The target is YhbY, a ribosome assembly RNA-binding protein from Gammaproteobacteria, and the binder is an antibody Fv, VH plus VL. Everything below, structures and outcomes alike, is computed by a structure prediction model; no experiment has checked it. Residues are numbered sequentially along each chain.

Target sequence: MELSERQKRYLRALGHRLQPVVRLGAAGASEAVVQELDRALAHHELLKVKVRAADRRQRDALLARLCEATGAALVLRIGHTALLYRPRPEDPRIKLPPP

Starting design: VH: EVQLVESGGGLVQPGGSLRLSCAASGFTIGDYWIHWVRQAPGKGLEWVASIQHDYDVTYYADSVKGRFTISADTSKNTAYLQMNSLRAEDTAVYYCARDAKYVGIGPVMDYWGQGTLVTVSS VL: DIQMTQSPSSLSASVGDRVTITCRASQSIGDDLAWYQQKPGKAPKLLIYSASTLQSGVPSRFSGSRSGTDFTLTISSLQPEDFATYYCQQSYRISSTFGEGTKVEIK

Computed backbone of the complex, before any changes:
């Protein structure tokens, strides 16, 4: 999904104070992890994940695979946290500003 | 200690304007969402507006859109509510509140000021 | 818009009583509900968020629960300082809404 810079800034403002709901570790992008993230995205639409990986390259690869598998957009990545967004198809919780 | 102190309330005629202030201490105002919530005399609570200053993002209740403007001045660690085109139904105690950090996207207010009374009367 | 219907509007109770206050959401909001206590002339105080999570410093006699769109605040043994008005609030949308309140009075 494509987000404008204005829309990303809006989502970052909402996400600023969020606590992580999903913690990702050595199991990587297993089917179980994808299903857990999918359920969390369906409920929250915008959420933080905490990622524990051996290095930055592994962390970024994991996030890319999870975003592809769930259809989520990566809004922000700082240190060990990432902010992910996937709106509900109808009646979204978050009303994005115009692009 | 976290503290919020509202000021600027008073008596104003319909169509008039007021600016409310919310002085924060014990935290940096730009690090949090700040909310205004009002309570008409003898009535319940109504969310009015929210700001995350560092991201320049605001939200308003439908009842105040176009009339009220929320803002902040980080050099004074203070949020503001500019109220224009005031109506009798805007009569209320106005509280400012700090947003809690938790997993949800909706507001949860963990610290509140004491409130300031706005009376809109002919 | 999500309407929060709170009941009862008032109740009378004695110190030591178990008090139950309910709040119904007009649509599914998951666990995104908060409870506040307000004493006369004072600002509201957060008691519970995320339906059942106790805010730091709130006594354990307060608890919250959810069944579908029905939410309950329970005070297991009412204390003199608990006579106040209680509000629920949906925290599901950014445009938040409150219940109309429940006044708990001394019998």
């Amino acid at each position: 999904m494509e987000l404008s810079e204005r829309q990303k800034r809006y989502l970052r403002a909402l996400g600023h104070r969020l606590q992580p709901v999903v913690r990702l570790g050595a199991a990587g992008a297993s089917e179980a992890v994808v299903q857990e993230l999918d359920r969390a995205l369906a409920h929250h639409e915008l959420l933080k994940v905490k990622v524990r990986a051996a290095d930055r390259r592994q962390r970024d690869a994991l996030l890319a695979r999870l975003c592809e598998a769930t259809g989520a957009a990566l809004v922000l990545r700082i240190g060990h946290t990432a902010l992910l967004y996937r709106p509900r198809p109808e009646d979204p919780r978050i009303k994005l500003p115009p692009p | 200690e976290v503290q919020l102190v509202e000021s600027g309330g008073g008596l104003v005629q319909p169509g008039g304007s007021l600016r409310l202030s919310c002085a924060a201490s014990g935290f940096t105002i730009g690090d949090y969402w700040i909310h205004w919530v009002r309570q008409a005399p003898g009535k319940g609570l109504e969310w009015v507006a929210s700001i995350q200053h560092d991201y320049d993002v605001t939200y308003y209740a439908d009842s105040v859109k176009g009339r009220f403007t929320i803002s902040a001045d980080t050099s004074k660690n203070t949020a503001y509510l500019q109220m224009n085109s005031l109506r009798a139904e805007d009569t209320a105690v106005y509280y400012c509140a700090r947003d809690a950090k938790y997993v949800g996207i909706g507001p949860v207010m963990d610290y509140w000021g004491q409130g300031t009374l706005v009376t809109v009367s002919s | 818009d999500i309407q929060m219907t709170q009941s009862p509007s008032s109740l009378s109770a004695s110190v030591g009583d178990r008090v139950t206050i309910t709040c119904r959401a007009s649509q599914s909001i998951g666990d995104d509900l908060a409870w506040y206590q307000q004493k006369p002339g004072k600002a509201p105080k957060l008691l519970i968020y995320s339906a059942s999570t106790l805010q730091s410093g709130v006594p354990s006699r307060f608890s919250g629960s959810r069944s579908g769109t029905d939410f309950t605040l329970t005070i297991s043994s009412l204390q003199p300082e608990d006579f106040a008005t209680y509000y629920c609030q949906q925290s599901y949308r950014i445009s938040s809404t409150f219940g109309e309140g429940t006044k708990v009075e001394i019998k």

In the modelled starting pose, VH lies along a target helix. W33 packs on target A13 and L14, Y55 covers R12, A13 and H16, V57 sits on Y10 and A13, and Y59 hydrogen-bonds to Y10. The CDR-H3 loop gathers around target R17: D99 forms a salt bridge with it, and the backbones of A100, G104, I105 and G106 hydrogen-bond to it. VL covers the target's C-terminal loop, where D32 pairs with target R93, Y92 reaches R88 and R93, and VL R93 pairs with D91. VL I94 packs on L14, back at the helix. This is the baseline.

If the binder is given VH G104→W, it will likely bind the target worse. G104 is in CDR-H3, and its backbone hydrogen-bonds to target R17. With tryptophan there, the model finds no placement it trusts, so the new ring has no contacts to read. The likely problem is bulk, a very large side chain where there was none. The baseline stays as it is.

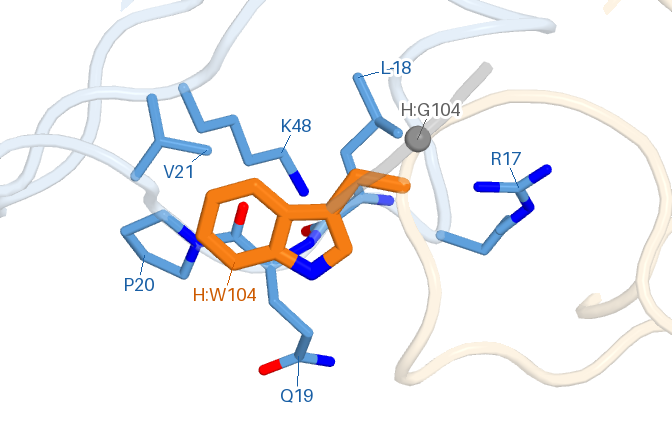
VH G104→W laid onto the earlier design's pose, with the old side chain in gray, the new one in orange and target residues R17, L18, Q19, P20, V21 and K48 in blue. The close-ups each come from a single predicted structure, whose polar contacts are dashed; the text counts only contacts that most of the models share.

VL Y92→K is predicted to be a large loss for binding. In the baseline, Y92 in CDR-L3 hydrogen-bonds to target R88 and packs on target R93, while its backbone also hydrogen-bonds to R93. The mutant gives no dependable pose. Lysine brings a positive charge to a pair of arginines and takes away the aromatic ring, which probably explains the drop. The swap is not kept.

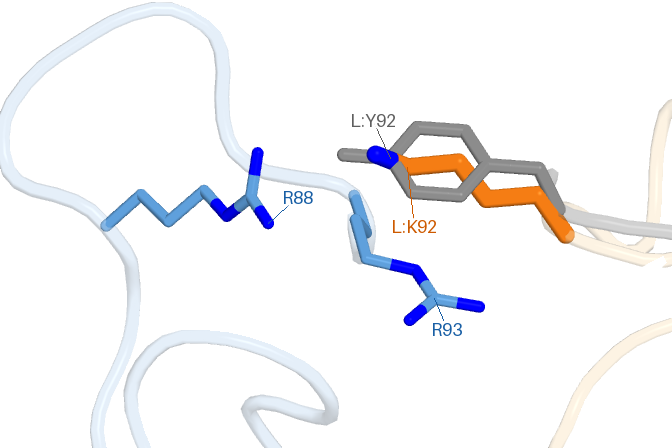
VL Y92→K laid onto the earlier design's pose, with target residues R88 and R93.

In silico, the VH G106→S variant's affinity declines sharply relative to the baseline. G106 is another CDR-H3 glycine whose backbone hydrogen-bonds to target R17. Serine adds only a small polar side chain, yet the predicted interface is no longer reliable. Perhaps the loop has no room for even that much; the contacts alone don't settle it. The baseline is unchanged.

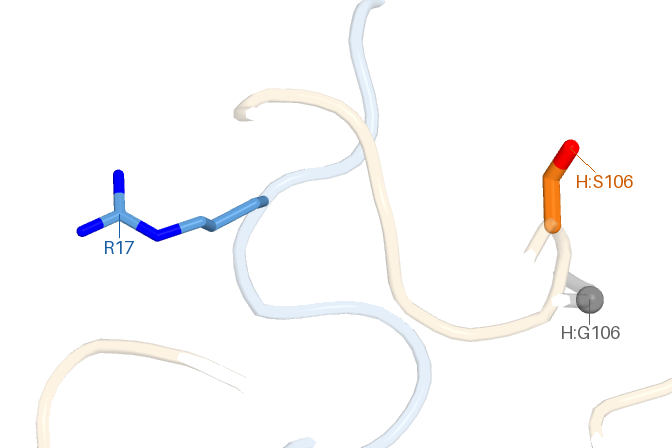
VH G106→S, with target residue R17.

VH D54→G/G106→S on the target: probable severe impairment. D54, in CDR-H2, only grazes target R9 in the baseline, and G106 holds R17 through its backbone. Neither new residue gets a trustworthy position. The result matches G106→S alone, so the serine may be enough to account for it, and the effect of D54→G stays hidden. Neither swap goes forward.

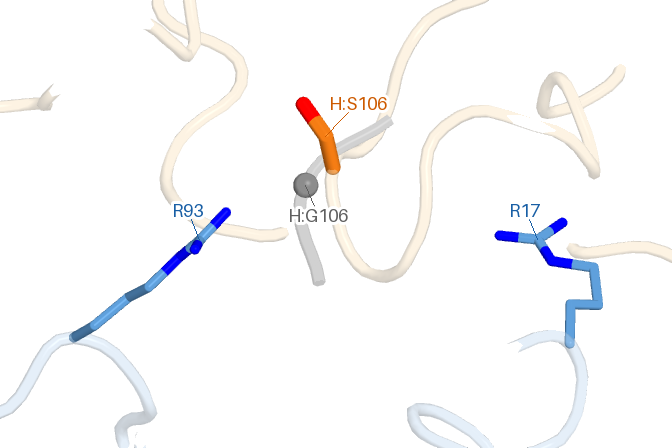
VH G106→S from the double mutant, with target residues R17 and R93.

If the binder is given VH G104→A/VL I94→L, it will likely bind the target much worse. G104 offers its backbone to target R17, and VL I94 packs on target L14. Both swaps are mild on paper: one methyl group added, and one greasy side chain traded for another of the same size. The model still loses confidence in the interface, and nothing here shows which swap is to blame. The baseline holds.

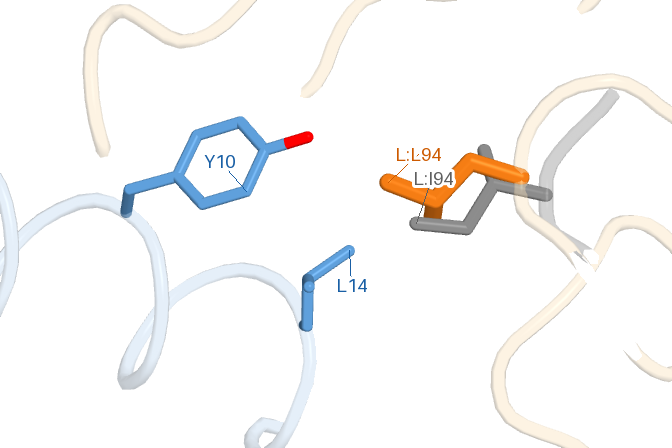
VL I94→L, with target residues Y10 and L14.

VL Y92→G is predicted to be a large loss for binding. This mutant removes the whole side chain that meets target R88 and R93, and no credible pose comes back. Glycine carries no charge, so repulsion can't be the whole story at this position. Loss of the aromatic ring fits both this result and the lysine one. Y92 stays.

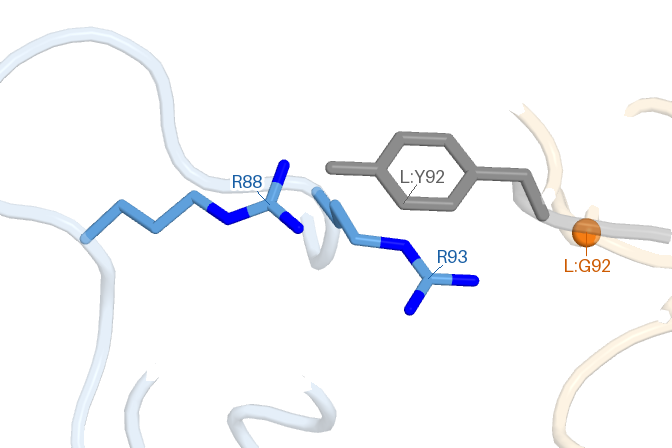
VL Y92→G, with target residues R88 and R93.

In silico, the VL I94→Q variant's affinity improves over the baseline. The isoleucine packs on target L14; the glutamine hydrogen-bonds to target R17 instead. Elsewhere, VH V57 now also packs on R9, and VH K101 hydrogen-bonds to H16. A polar side chain probably suits this spot because a charged arginine is within reach. Q94 is carried forward in the new baseline.

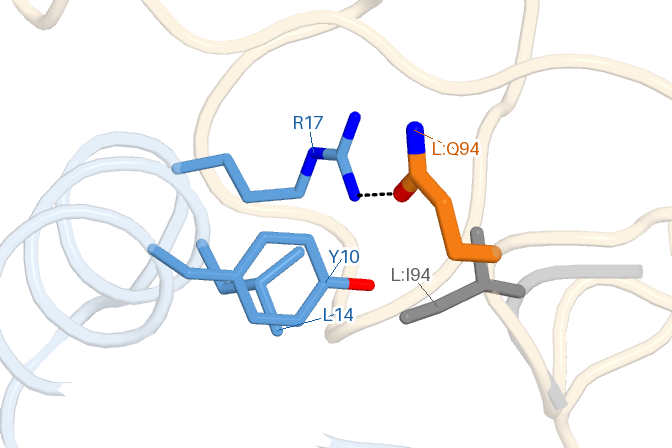
VL I94→Q, with target residues Y10, L14 and R17.

VH P107→E/VL Y92→N on the target: probable severe impairment. P107 sits at the edge of target R17 with little contact, while Y92 still works on R88 and R93. An acid near R17 sounds attractive, but the pair leaves no interface the model believes in. Asparagine is the third residue without an aromatic ring to coincide with a large loss at VL 92, though the glutamate could share the blame. The baseline stays with Q94.

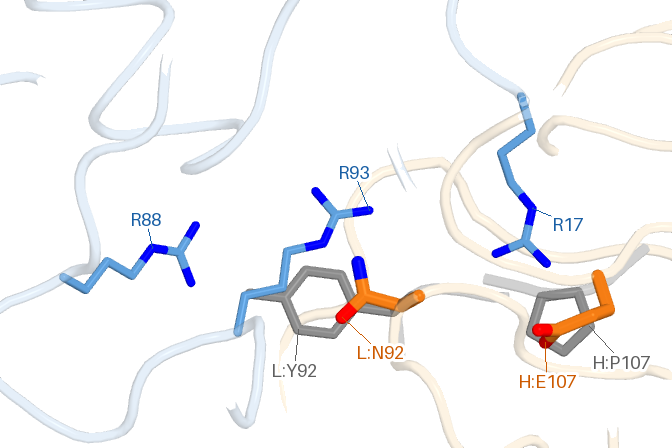
VH P107→E and VL Y92→N laid onto the earlier design's pose, with target residues R17, R88 and R93.

If the binder is given VH Q52→M, it will likely bind the target better. Q52, in CDR-H2, has only slight contact with target A13 and H16. Methionine packs on both. The probable reason is simple: an apolar side chain suits the alanine better than an amide that finds no hydrogen bond. M52 joins Q94 in the baseline.

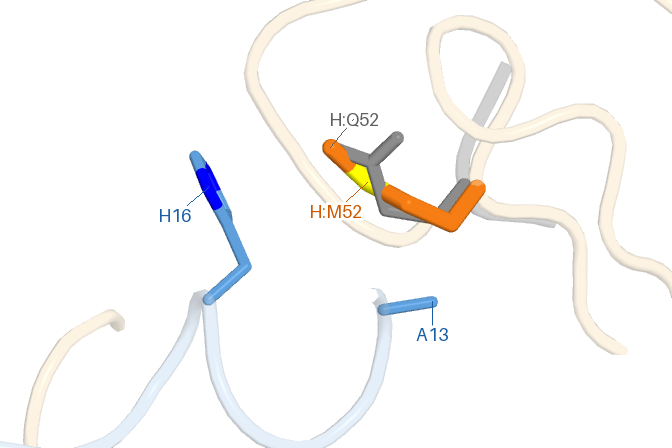
VH Q52→M, with target residues A13 and H16.

VH V57→D is predicted to be a large loss for binding. V57 packs on target R9, Y10 and A13. Aspartate might have been expected to pair with R9, but the model gives no firm pose in which it does. Putting a charge into a mostly apolar contact probably costs more than the nearby arginine repays. V57 remains.

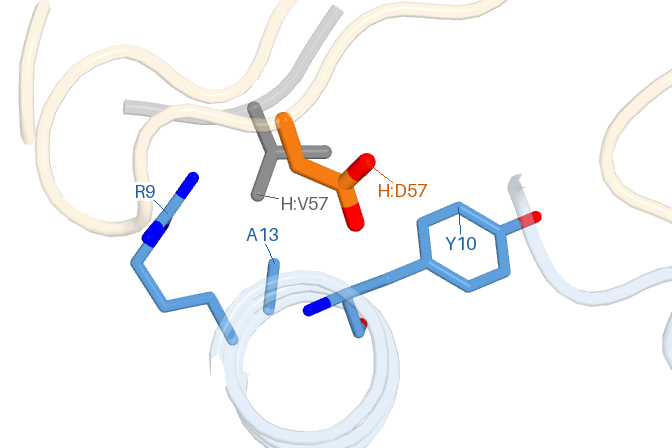
VH V57→D laid onto the earlier design's pose, with target residues R9, Y10 and A13.

In silico, the VH Y59→V/G104→W variant's affinity improves over the baseline. Y59 packs on target Y10, and V59 keeps only a light touch there. G104 has slight contact with R17 and L18, whereas W104 packs on L18, H44 and L46. The surroundings shift too: D99 gives up its salt bridge with R17, D31 forms one, and Y32 both packs on R17 and hydrogen-bonds to it. The tryptophan's broad apolar contact is the likeliest benefit, but the swaps came together. The same tryptophan looked worse in the starting design, so its value seems to depend on context: Y59→V, Q94 and M52 are all new since then, and none can be singled out. Both swaps enter the baseline.

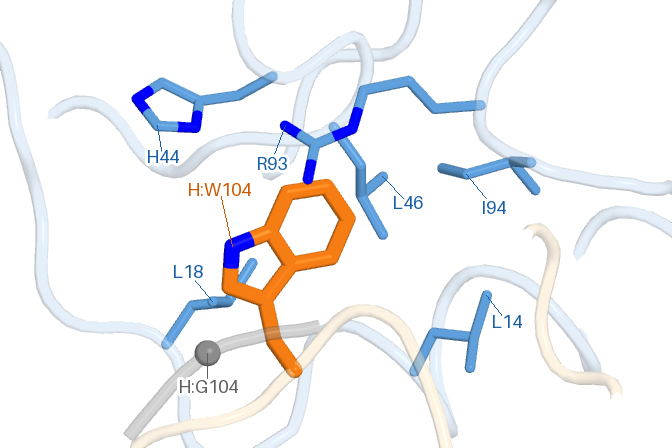
VH G104→W, with target residues L14, L18, H44, L46, R93 and I94.

VH Y102→H/VL R93→K on the target: probable impairment. Y102 has no lasting target contact in this baseline, and H102 gains some with Q19. VL R93 hydrogen-bonds to the backbone of target P92 and packs on P92, R93 and K95; K93 trades that for a salt bridge with D91 and packing on target R93 alone. VL Y92 also loses its hydrogen bond to D91, and Q94 loses its contacts with L14 and the R93 backbone. The new salt bridge probably doesn't cover those losses. The baseline is kept.

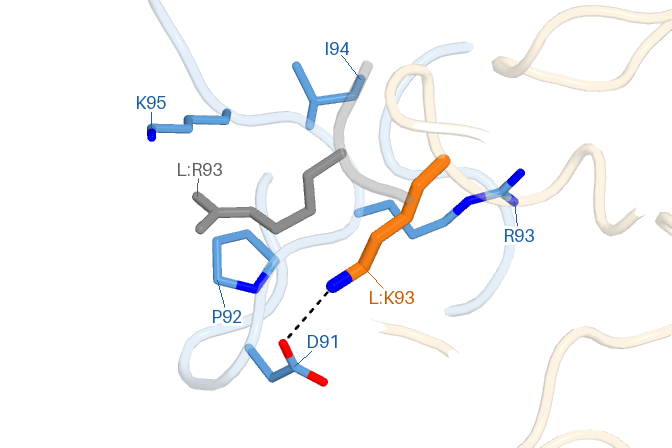
VL R93→K, with target residues D91, P92, R93, I94 and K95.

If the binder is given VH Y55→F, it will likely bind the target much worse. Y55 packs on target R12, A13 and H16 and hydrogen-bonds to H16. Phenylalanine keeps the ring and drops only the hydroxyl, yet no reliable interface is predicted. The lost hydrogen bond is the natural suspect. Y55 stays.

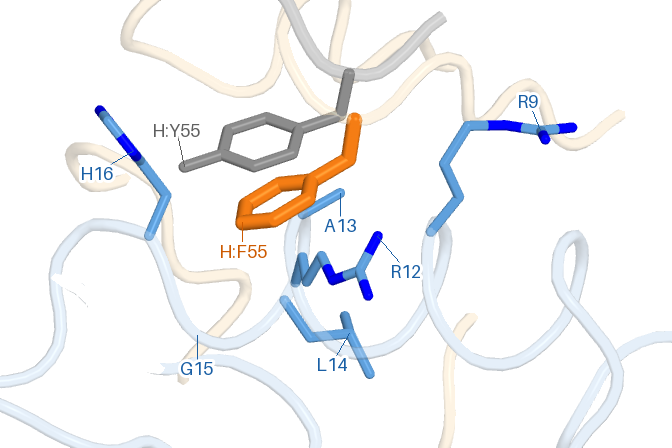
VH Y55→F laid onto the earlier design's pose, with target residues R9, R12, A13, L14, G15 and H16.

VH M109→L/VL R93→K is predicted to be a loss for binding. VH 109 has no lasting target contact with either residue. VL K93 repeats its earlier behavior, gaining D91 and giving up P92 and K95, while Y92 and Q94 lose the same contacts as before. With two different partners, the lysine comes with a worse result each time, which makes it the likelier cause without proving it. The baseline doesn't move.

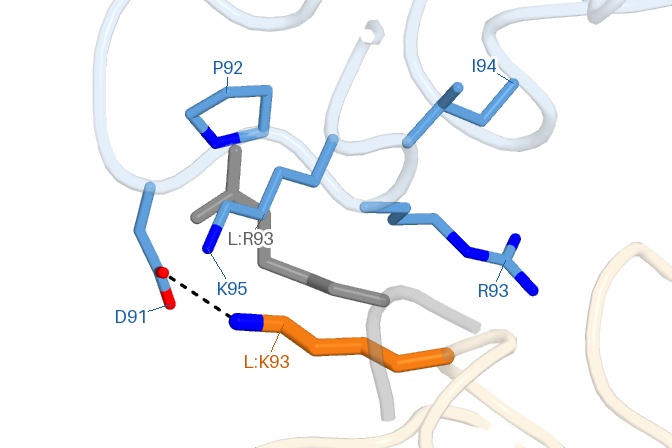
VL R93→K from the mutant with VH M109→L, with target residues D91, P92, R93, I94 and K95.

In silico, the VH Y55→I/K101→A variant's affinity declines sharply relative to the baseline. Isoleucine has neither the ring nor the hydroxyl that Y55 uses on R12, A13 and H16. K101 sits near target R17 with the same charge, so alanine should ease some repulsion, but the pose still can't be trusted. Losing the tyrosine probably dominates, as Y55→F alone is also a large loss. Neither swap is kept.

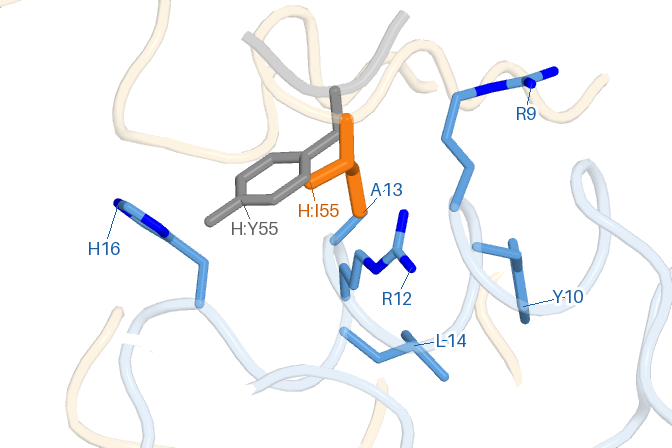
VH Y55→I laid onto the earlier design's pose, with target residues R9, Y10, R12, A13, L14 and H16.

The best design is therefore the baseline carrying VH Q52→M, Y59→V and G104→W with VL I94→Q. It is predicted to bind far better than the start, through an interface modelled with confidence.

Final design: VH: EVQLVESGGGLVQPGGSLRLSCAASGFTIGDYWIHWVRQAPGKGLEWVASIMHDYDVTVYADSVKGRFTISADTSKNTAYLQMNSLRAEDTAVYYCARDAKYVWIGPVMDYWGQGTLVTVSS VL: DIQMTQSPSSLSASVGDRVTITCRASQSIGDDLAWYQQKPGKAPKLLIYSASTLQSGVPSRFSGSRSGTDFTLTISSLQPEDFATYYCQQSYRQSSTFGEGTKVEIK

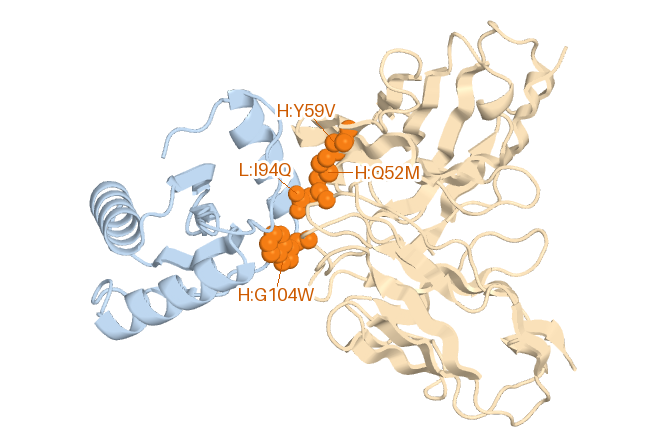
The whole final complex, with the target in pale blue, the binder in pale orange and the side chains that differ from the start as orange spheres.

What this target seems to want is a binder that covers three places at once: the helix face from R9 to H16, the arginine at R17, and the C-terminal loop from D91 to K95.

On the helix, the predictions favor tyrosine at VH 55, with both its ring and its hydroxyl; phenylalanine alone, and isoleucine alongside another swap, both go with large losses. They favor valine over an acid at VH 57, and methionine over glutamine at VH 52. W33 packs here too, but was never varied.

Around R17, acids and hydrogen-bonding side chains fit the charge, as D31, Y32 and VL Q94 suggest in different models. Glycine at VH 106 looks best left alone. VH 104 is less certain: tryptophan is favored only in the later background, alongside Y59→V, and alanine was seen only with a second swap.

On the C-terminal loop, the predictions favor tyrosine at VL 92, where lysine, glycine and, in a double mutant, asparagine all go with large losses. Arginine is favored over lysine at VL 93, though lysine was never tried alone. At VL 94, glutamine is favored over isoleucine. The things to avoid are extra positive charge beside R88 and R93, an acid against Y10 and A13, and the assumption that one attractive new salt bridge will pay for several lost contacts.